# Mutating a nanobody against a Cohnella PLAT domain-containing protein

This site on a PLAT domain-containing protein from Cohnella asks a binder to handle two kinds of chemistry at once. Nonpolar side chains on its strands and a helix lie close to acidic and polar groups, which are costly to strip of water unless they receive new partners.

Target sequence: MGECRYVAEVKTSNEGGSGTDDDVLLSIASYTKVLDGNGKEKWSNEVKLADWNLDTDNDDFETGAVNKFYREDIYFANIDRISLEIVPNGTNVTPSSAWKVEYVKIIRTYAGESTSFIFPINTWMGIEERDPSQNDLKAIVIADKTGVICHYKKVMTDDLNLNMKTAFENCK

Starting nanobody sequence: EVQLQASGGGLVQAGGSLRLSCAASRSLSYLGKIGWYRQAPGKQRELVASIRGGRTYYYPDSVKGRFAISRDNAENTVYLQMNSLKPEDTAVYYCNTNHVLFPDFWGQGTQVTVSS

A model of the two together, with the target as the first chain:
């Protein structure tokens, strides 16, 4: 049973052609100090929610849209980082549309109080079919309150089961 | 730290069915992609099913239509339903989870043996 209500507000850019029909996965994390196997402190993500599939019965992520997604969950005090990931529409082998997202805002409401956590993105996201001459699309972004701090690109010919250990090691 | 425990393996005749379970030590809401892999003797480990975001499924052609992955959030468990089993499905089956925000976690394997 959830204690809080959460709204994920996602703004798609007004630029022409910026929308998408792909699945969009949102994850949220705190960023805290933990001890490694040698007892040494390091910064690490503590994931609070993984792979929230942002979907409604309506057409989501149209150009210029502000979409809101709702979830009940336990209280998460620190929402320091998010990740967004584009996944081709439920199956393999379909090239994704390019999507330009301006921001993600998480609104936590608990005991009548609301708090907002804003993550600027301002990035084109998607997965290219093949090694196109201009591949600026990001399949995965990680952001904090300052914006995107890490990203990862894919093409459709990549193994869609991308080794996340490699992605994790390259973006700390 | 996430711990995963795979179970439900065994001996089954060709054409039969078997259901594997992958129990997680914490809520599935904290885990990213959950996948089932298999490894036969002398072969590389291969992905046979995955689920992500509760709705995004993947199956290679070798098992598509025969295997089905599902999750039970209340039990923190992911299942692999294997139907129309063939001797070529004989392998040790493993579950794992991965996400860009944490390192991969792997469960211990469970043996599946399909007799002709």
């Amino acid at each position: 049973m959830g204690e809080c209500r959460y709204v994920a507000e996602v703004k798609t850019s007004n630029e022409g052609g910026s929308g998408t029909d792909d699945d969009v996965l949102l994850s949220i994390a705190s960023y805290t100090k933990v001890l490694d196997g040698n007892g040494k402190e390091k910064w690490s993500n503590e994931v609070k929610l993984a792979d929230w599939n942002l979907d409604t019965d309506n057409d989501d992520f149209e150009t210029g849209a502000v979409n809101k997604f709702y979830r009940e969950d336990i209280y998460f005090a620190n929402i320091d980082r998010i990740s967004l990931e584009i996944v081709p529409n439920g199956t393999n082998v379909t090239p994704s549309s390019a999507w330009k997202v301006e921001y993600v805002k998480i609104i936590r409401t608990y005991a009548g109080e609301s708090t907002s956590f804003i993550f600027p993105i301002n990035t084109w996201m998607g997965i290219e079919e093949r090694d196109p001459s201009q591949n600026d699309l990001k399949a995965i972004v990680i952001a904090d309150k300052t914006g995107v701090i890490c990203h990862y690109k894919k093409v459709m010919t990549d193994d869609l089961n991308l080794n996340m250990k490699t992605a994790f090691e390259n973006c700390k | 730290e996430v711990q995963l425990q795979a179970s439900g393996g065994g001996l089954v005749q060709a054409g039969g069915s078997l259901r594997l379970s992958c129990a997680a030590s914490r809520s599935l809401s904290y885990l990213g992609k959950i996948g089932w892999y298999r490894q036969a003797p002398g072969k590389q480990r291969e992905l046979v099913a995955s689920i992500r975001g509760g709705r995004t499924y993947y199956y290679p052609d070798s098992v598509k239509g025969r295997f089905a992955i599902s999750r039970d959030n209340a039990e923190n468990t992911v299942y692999l339903q294997m139907n129309s089993l063939k001797p070529e499905d004989t392998a040790v089956y493993y579950c794992n989870t991965n996400h860009v925000l944490f390192p991969d976690f792997w469960g211990q394997g469970t043996q599946v043996t399909v007799s002709s």

Numbering is sequential along each chain and follows no antibody scheme. All structures were predicted, and the binding outcomes were computed from their interfaces rather than measured. Each step was made on the current lead and compared with it, and mutations always refer to the nanobody.

## Step 1: P103F

Pro103 in CDR3 rested against the target's helical Phe168. Replacing it was predicted to destabilize the complex. The phenylalanine lay on target Val47 instead, and nanobody Leu101 lost its packing on target Asn45. Proline's compact, rigid ring probably suited this part of the loop better.

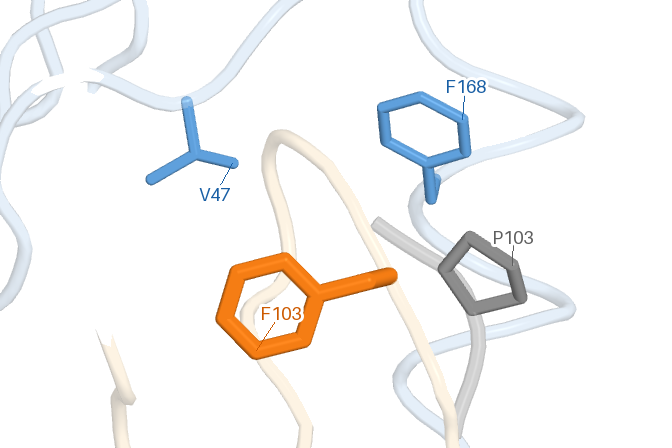
P103F with target Val47 and Phe168; close-ups show the old side chain in gray, the new one in orange and target residues in blue. In every panel, a dashed line is a polar contact in that particular model; the text follows the consensus of the predictions, so the two can differ.

## Step 2: R55S and L101K

Arg55 in CDR2 formed a salt bridge with target Asp55. Leu101 in CDR3 packed on target Asn45, Val47, Ser83 and Ile142, and made a backbone hydrogen bond to Asn45. The variant was expected to be a much weaker binder, and no reliable pose emerged. Burying lysine's charge among nonpolar groups was a plausible cause, although a salt bridge was removed too.

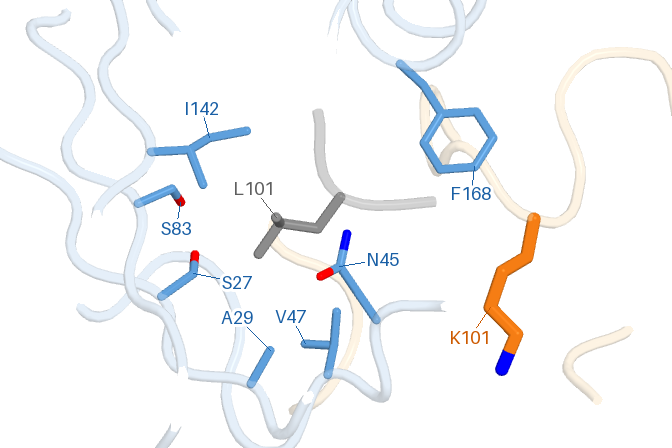
L101K, overlaid on the earlier pose, with target residues including Asn45, Val47, Ser83 and Ile142.

## Step 3: G32A and Y58F

Gly32 in CDR1 grazed target Ala50 and Asp51, while Tyr58 in CDR2 leaned on target Asn161. Together, the mutations were predicted to destabilize the complex severely. The nanobody could not be placed with confidence, so contacts could not reveal whether the added methyl or the missing hydroxyl mattered.

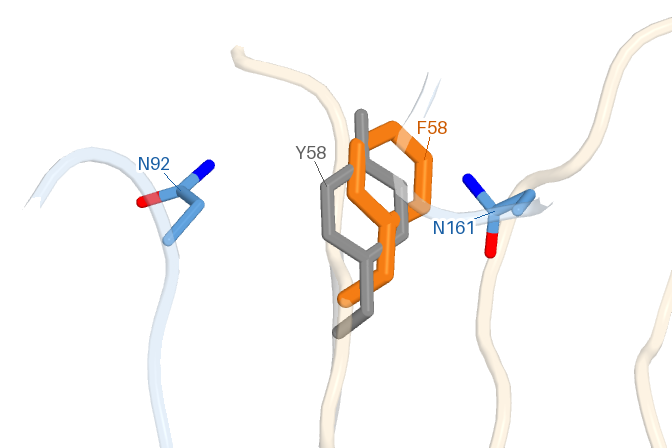
Y58F, overlaid on the earlier pose, with target Asn92 and Asn161.

## Step 4: L31E and N98M

Leu31 in CDR1 made only slight contact with target Ala50, and Asn98 in CDR3 packed on target Met164. A far weaker binder was expected from this pair, again without a trustworthy pose. Glutamate may have been repelled by nearby target Asp51, but the methionine could equally have disturbed CDR3.

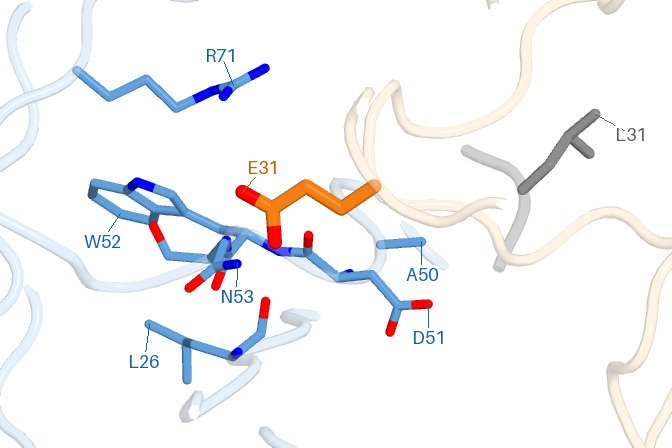
L31E, overlaid on the earlier pose, with target residues including Ala50, Asp51 and Arg71.

## Step 5: Y57N and L101H

Tyr57 in CDR2 brushed target Gly90, while Leu101 occupied the patch around target Val47 and Ile142. The prediction was a large destabilization, with no dependable binding geometry. A flat, polar histidine may have fitted leucine's site poorly, though its effect was not separated from that of Y57N.

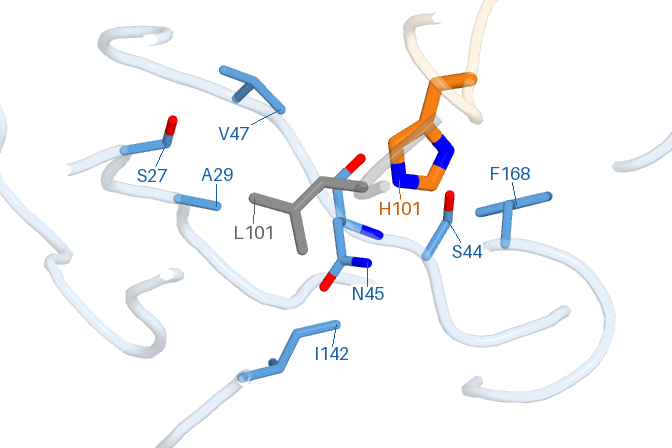
L101H, overlaid on the earlier pose, with target residues including Asn45, Val47 and Ile142.

## Step 6: S29F and F102M

Ser29 in CDR1 shared a backbone-to-backbone hydrogen bond with target Ala50, and Phe102 in CDR3 covered target Val47. This variant was expected to be a much weaker binder.

The pose shifted, leaving Phe29 only skimming target Ala50 and Arg71. Met102 still reached Val47 and added a backbone hydrogen bond to target Lys165, while nanobody Tyr30 gained a bond to target Asp73. Those gains apparently could not offset losing the Ala50 bond and Leu101's packing on target Asn45 and Val47.

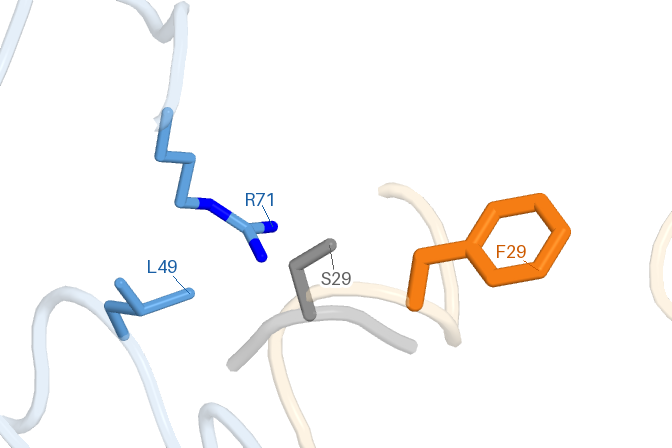
S29F with target Leu49 and Arg71.

## Step 7: K33T and Y57T

Lys33 in CDR1 lightly touched target Asp51 and Asn161, and Tyr57 lay at the edge of target Gly90. The two threonines were predicted to destabilize the complex. Thr33 had no consistent partner, and Thr57 just reached target Asn161. Removing a positive charge near Asp51 may have contributed.

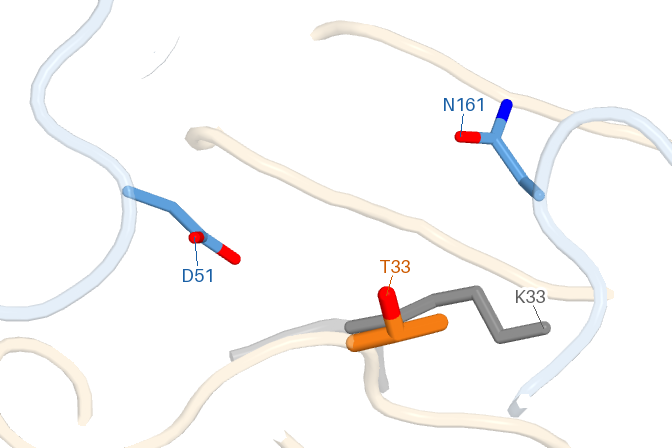
K33T with target Asp51 and Asn161.

## Step 8: S29L and L101I

Ser29 supplied the backbone bond to target Ala50, and Leu101 sat against target Val47, Ser83 and Ile142. With both replaced, a far weaker binder was expected, and the pose was unreliable. Isoleucine is as nonpolar as leucine but branches nearer the backbone, so shape may have mattered at 101. S29L could also have been responsible.

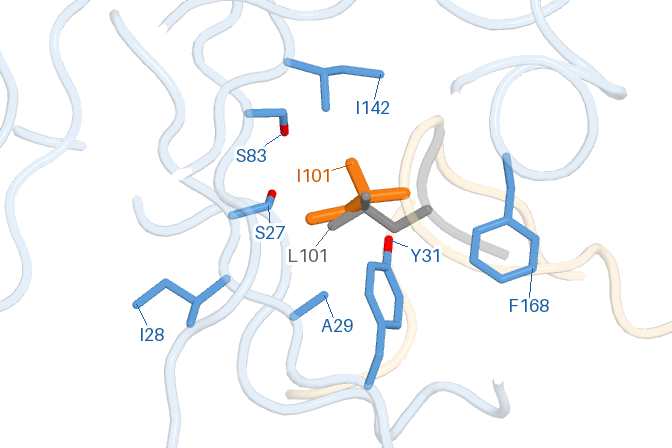
L101I with target residues including Ser27, Ala29, Ser83 and Ile142.

## Step 9: Y57L and Y58F

Tyr57 had marginal contact with target Gly90, and Tyr58 packed on target Asn161. The pair was predicted to destabilize the complex.

Phe58 kept the Asn161 contact, and Leu57 grazed target Leu160. Nanobody Arg55 gained a salt bridge to target Asp23, but Leu101 traded target Asn45 and Val47 for Ser27, which may explain the decline. Since Y58F allowed a defined pose here, G32A became the likelier suspect in step 3.

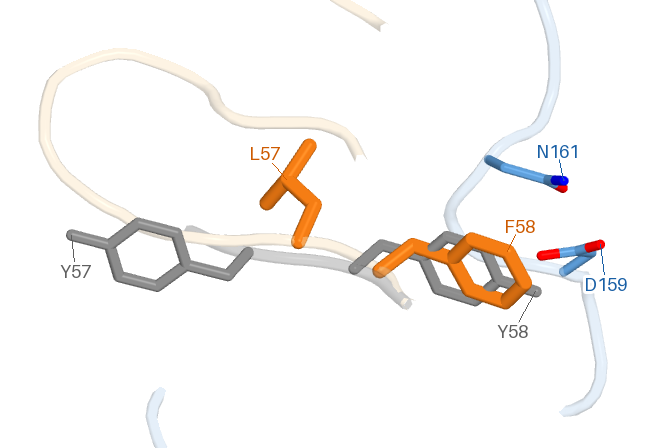
Y57L and Y58F, with the earlier nanobody overlaid on the new pose, beside target Asp159 and Asn161.

## Step 10: V100A

Valine at this CDR3 position packed on target Ile140, Ile142 and Ala167. Trimming it left the predicted stability about the same. Alanine only brushed those residues, along with target Met164 and Phe168, so close packing here seemed dispensable. The hydrogen bond from nanobody Thr56 to target Asp23 also vanished, as it had in several earlier variants, with no evident penalty.

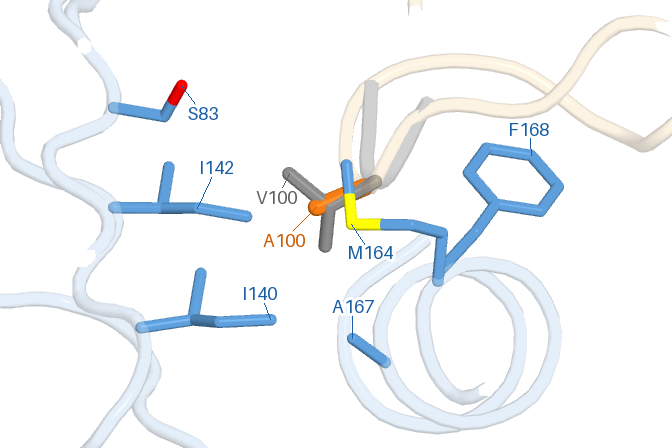
V100A with target residues including Ile140, Ile142 and Ala167.

## Step 11: G53I and R55L

In CDR2, Gly53 lay lightly against target Asp51 and Asn53, and Arg55 paired with target Asp55. The result was expected to be a weaker binder. Leu55 packed on target Leu25, Ile53 scarcely met Ala50 and Asp51, and nanobody Leu101 moved off target Asn45 onto Ser27 and Ile28. Added nonpolar bulk was probably a poor exchange for a salt bridge and a flexible glycine.

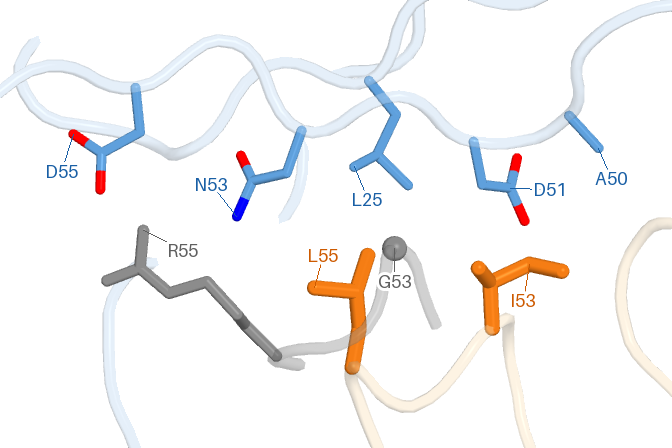
G53I and R55L with target Leu25, Ala50, Asp51, Asn53 and Asp55.

## Step 12: F102W

Phe102 packed on target Val47, and enlarging it was predicted to destabilize the complex. Tryptophan retained Val47 and also reached target Ala50, while nanobody Val100 gained target Met164. The contacts did not explain the decline, and the original nanobody remained the current lead.

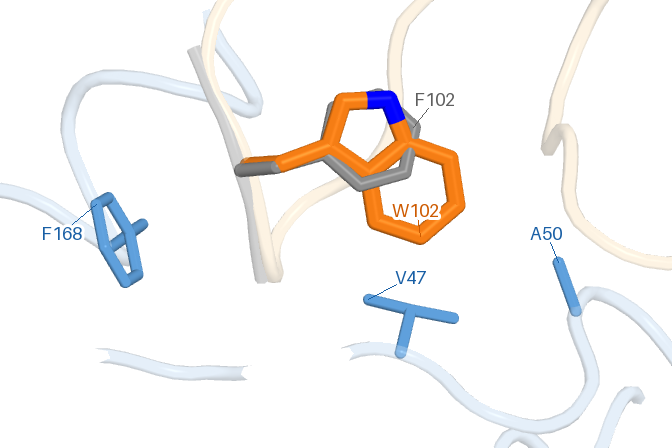
F102W with target Val47, Ala50 and Phe168.

## Step 13: S29H and S50G

Ser29 was bonded through its backbone to target Ala50, while Ser50 in CDR2 hardly touched target Asn161. The variant was expected to bind about as well as the current lead and was not kept. His29 preserved the backbone bond, and Gly50 had no steady contact. Keeping that bond seemed to matter more than keeping serine.

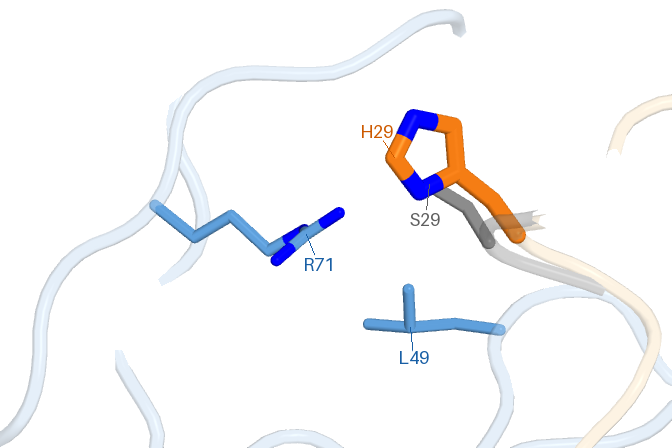
S29H with target Leu49 and Arg71.

## Step 14: R52H

Arg52 in CDR2 packed on target Leu25 and Asp51 and formed salt bridges with Asp51 and Glu85. Histidine was predicted to stabilize the complex, and this variant became the current lead.

His52 packed on target Leu25, Glu85 and Val87 and hydrogen-bonded to Asp51. Nanobody Gly53 gained a backbone bond to target Asn53, and Arg55 picked up a salt bridge to target Asp23 and packing on Asn89. The compact ring probably suited this mixed surface and let CDR2 settle closer, outweighing arginine's lost salt bridges.

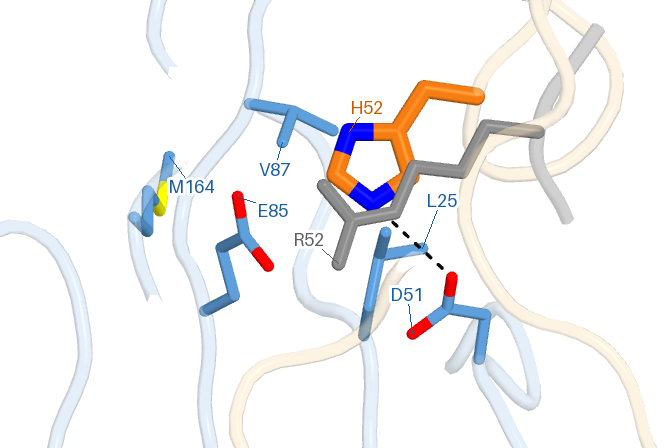
R52H with target Leu25, Asp51, Glu85, Val87 and Met164.

## Step 15: Y30R and Y58I

In the current lead, Tyr30 in CDR1 rested on target Lys48, and Tyr58 on target Leu160 and Asn161. The double mutant was expected to be a stronger binder, so both mutations were carried forward alongside R52H.

Arg30 packed on target Lys48 and Phe76, hydrogen-bonded to the Lys48 backbone and formed a salt bridge with Asp73. Ile58 had no lasting target contact. Nanobody His52 moved its hydrogen bond from target Asp51 to Glu85, against which it no longer packed, and Arg55 released target Asp55. Arginine's long stem and charged tip offered the likeliest explanation, but neither mutation was tested alone.

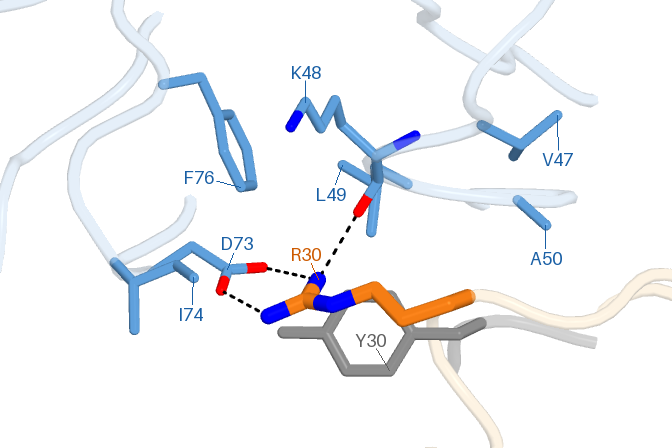
Y30R with target residues including Lys48, Asp73 and Phe76.

## What this target wants from a binder

The best design combined Y30R, R52H and Y58I. It had a confidently modelled interface and was expected to be a much stronger binder than the starting nanobody.

Final nanobody sequence: EVQLQASGGGLVQAGGSLRLSCAASRSLSRLGKIGWYRQAPGKQRELVASIHGGRTYIYPDSVKGRFAISRDNAENTVYLQMNSLKPEDTAVYYCNTNHVLFPDFWGQGTQVTVSS

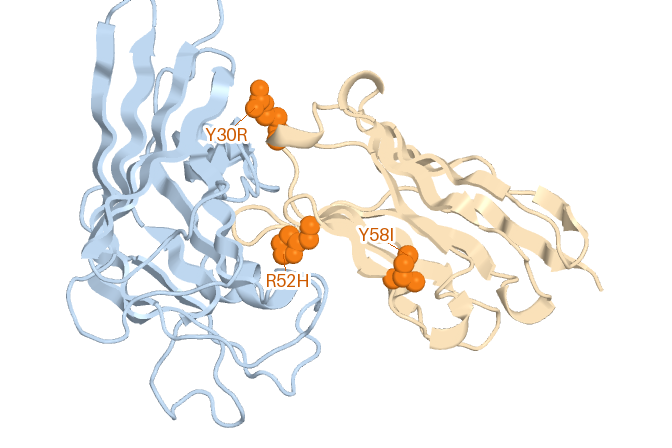
The final complex, with the target in pale blue, the nanobody in pale orange and the mutated side chains as orange spheres.

In CDR3, the predictions favored keeping Leu101 against target Val47 and Ile142, Phe102 on Val47 and Pro103 on Phe168, while position 100 tolerated alanine. Nanobody His99 supplied hydrogen bonds to target Ser27 and Asp51, and Asn98 and Asp104 met the target helix, though none was tested alone.

In CDR1 and CDR2, they favored side chains that both pack and make polar bonds: histidine at 52 between target Leu25 and Glu85 and, probably, arginine at 30 reaching target Asp73. The best design also retained the backbone bond from position 29 to target Ala50, Lys33 near target Asp51 and Asn161, and Arg55 paired with target Asp23.

The predictions disfavored larger aromatics at 102 and 103. With less certainty, because the mutations came in pairs, they also argued against replacing Leu101, enlarging Gly32 or Gly53, or placing a negative charge near target Asp51.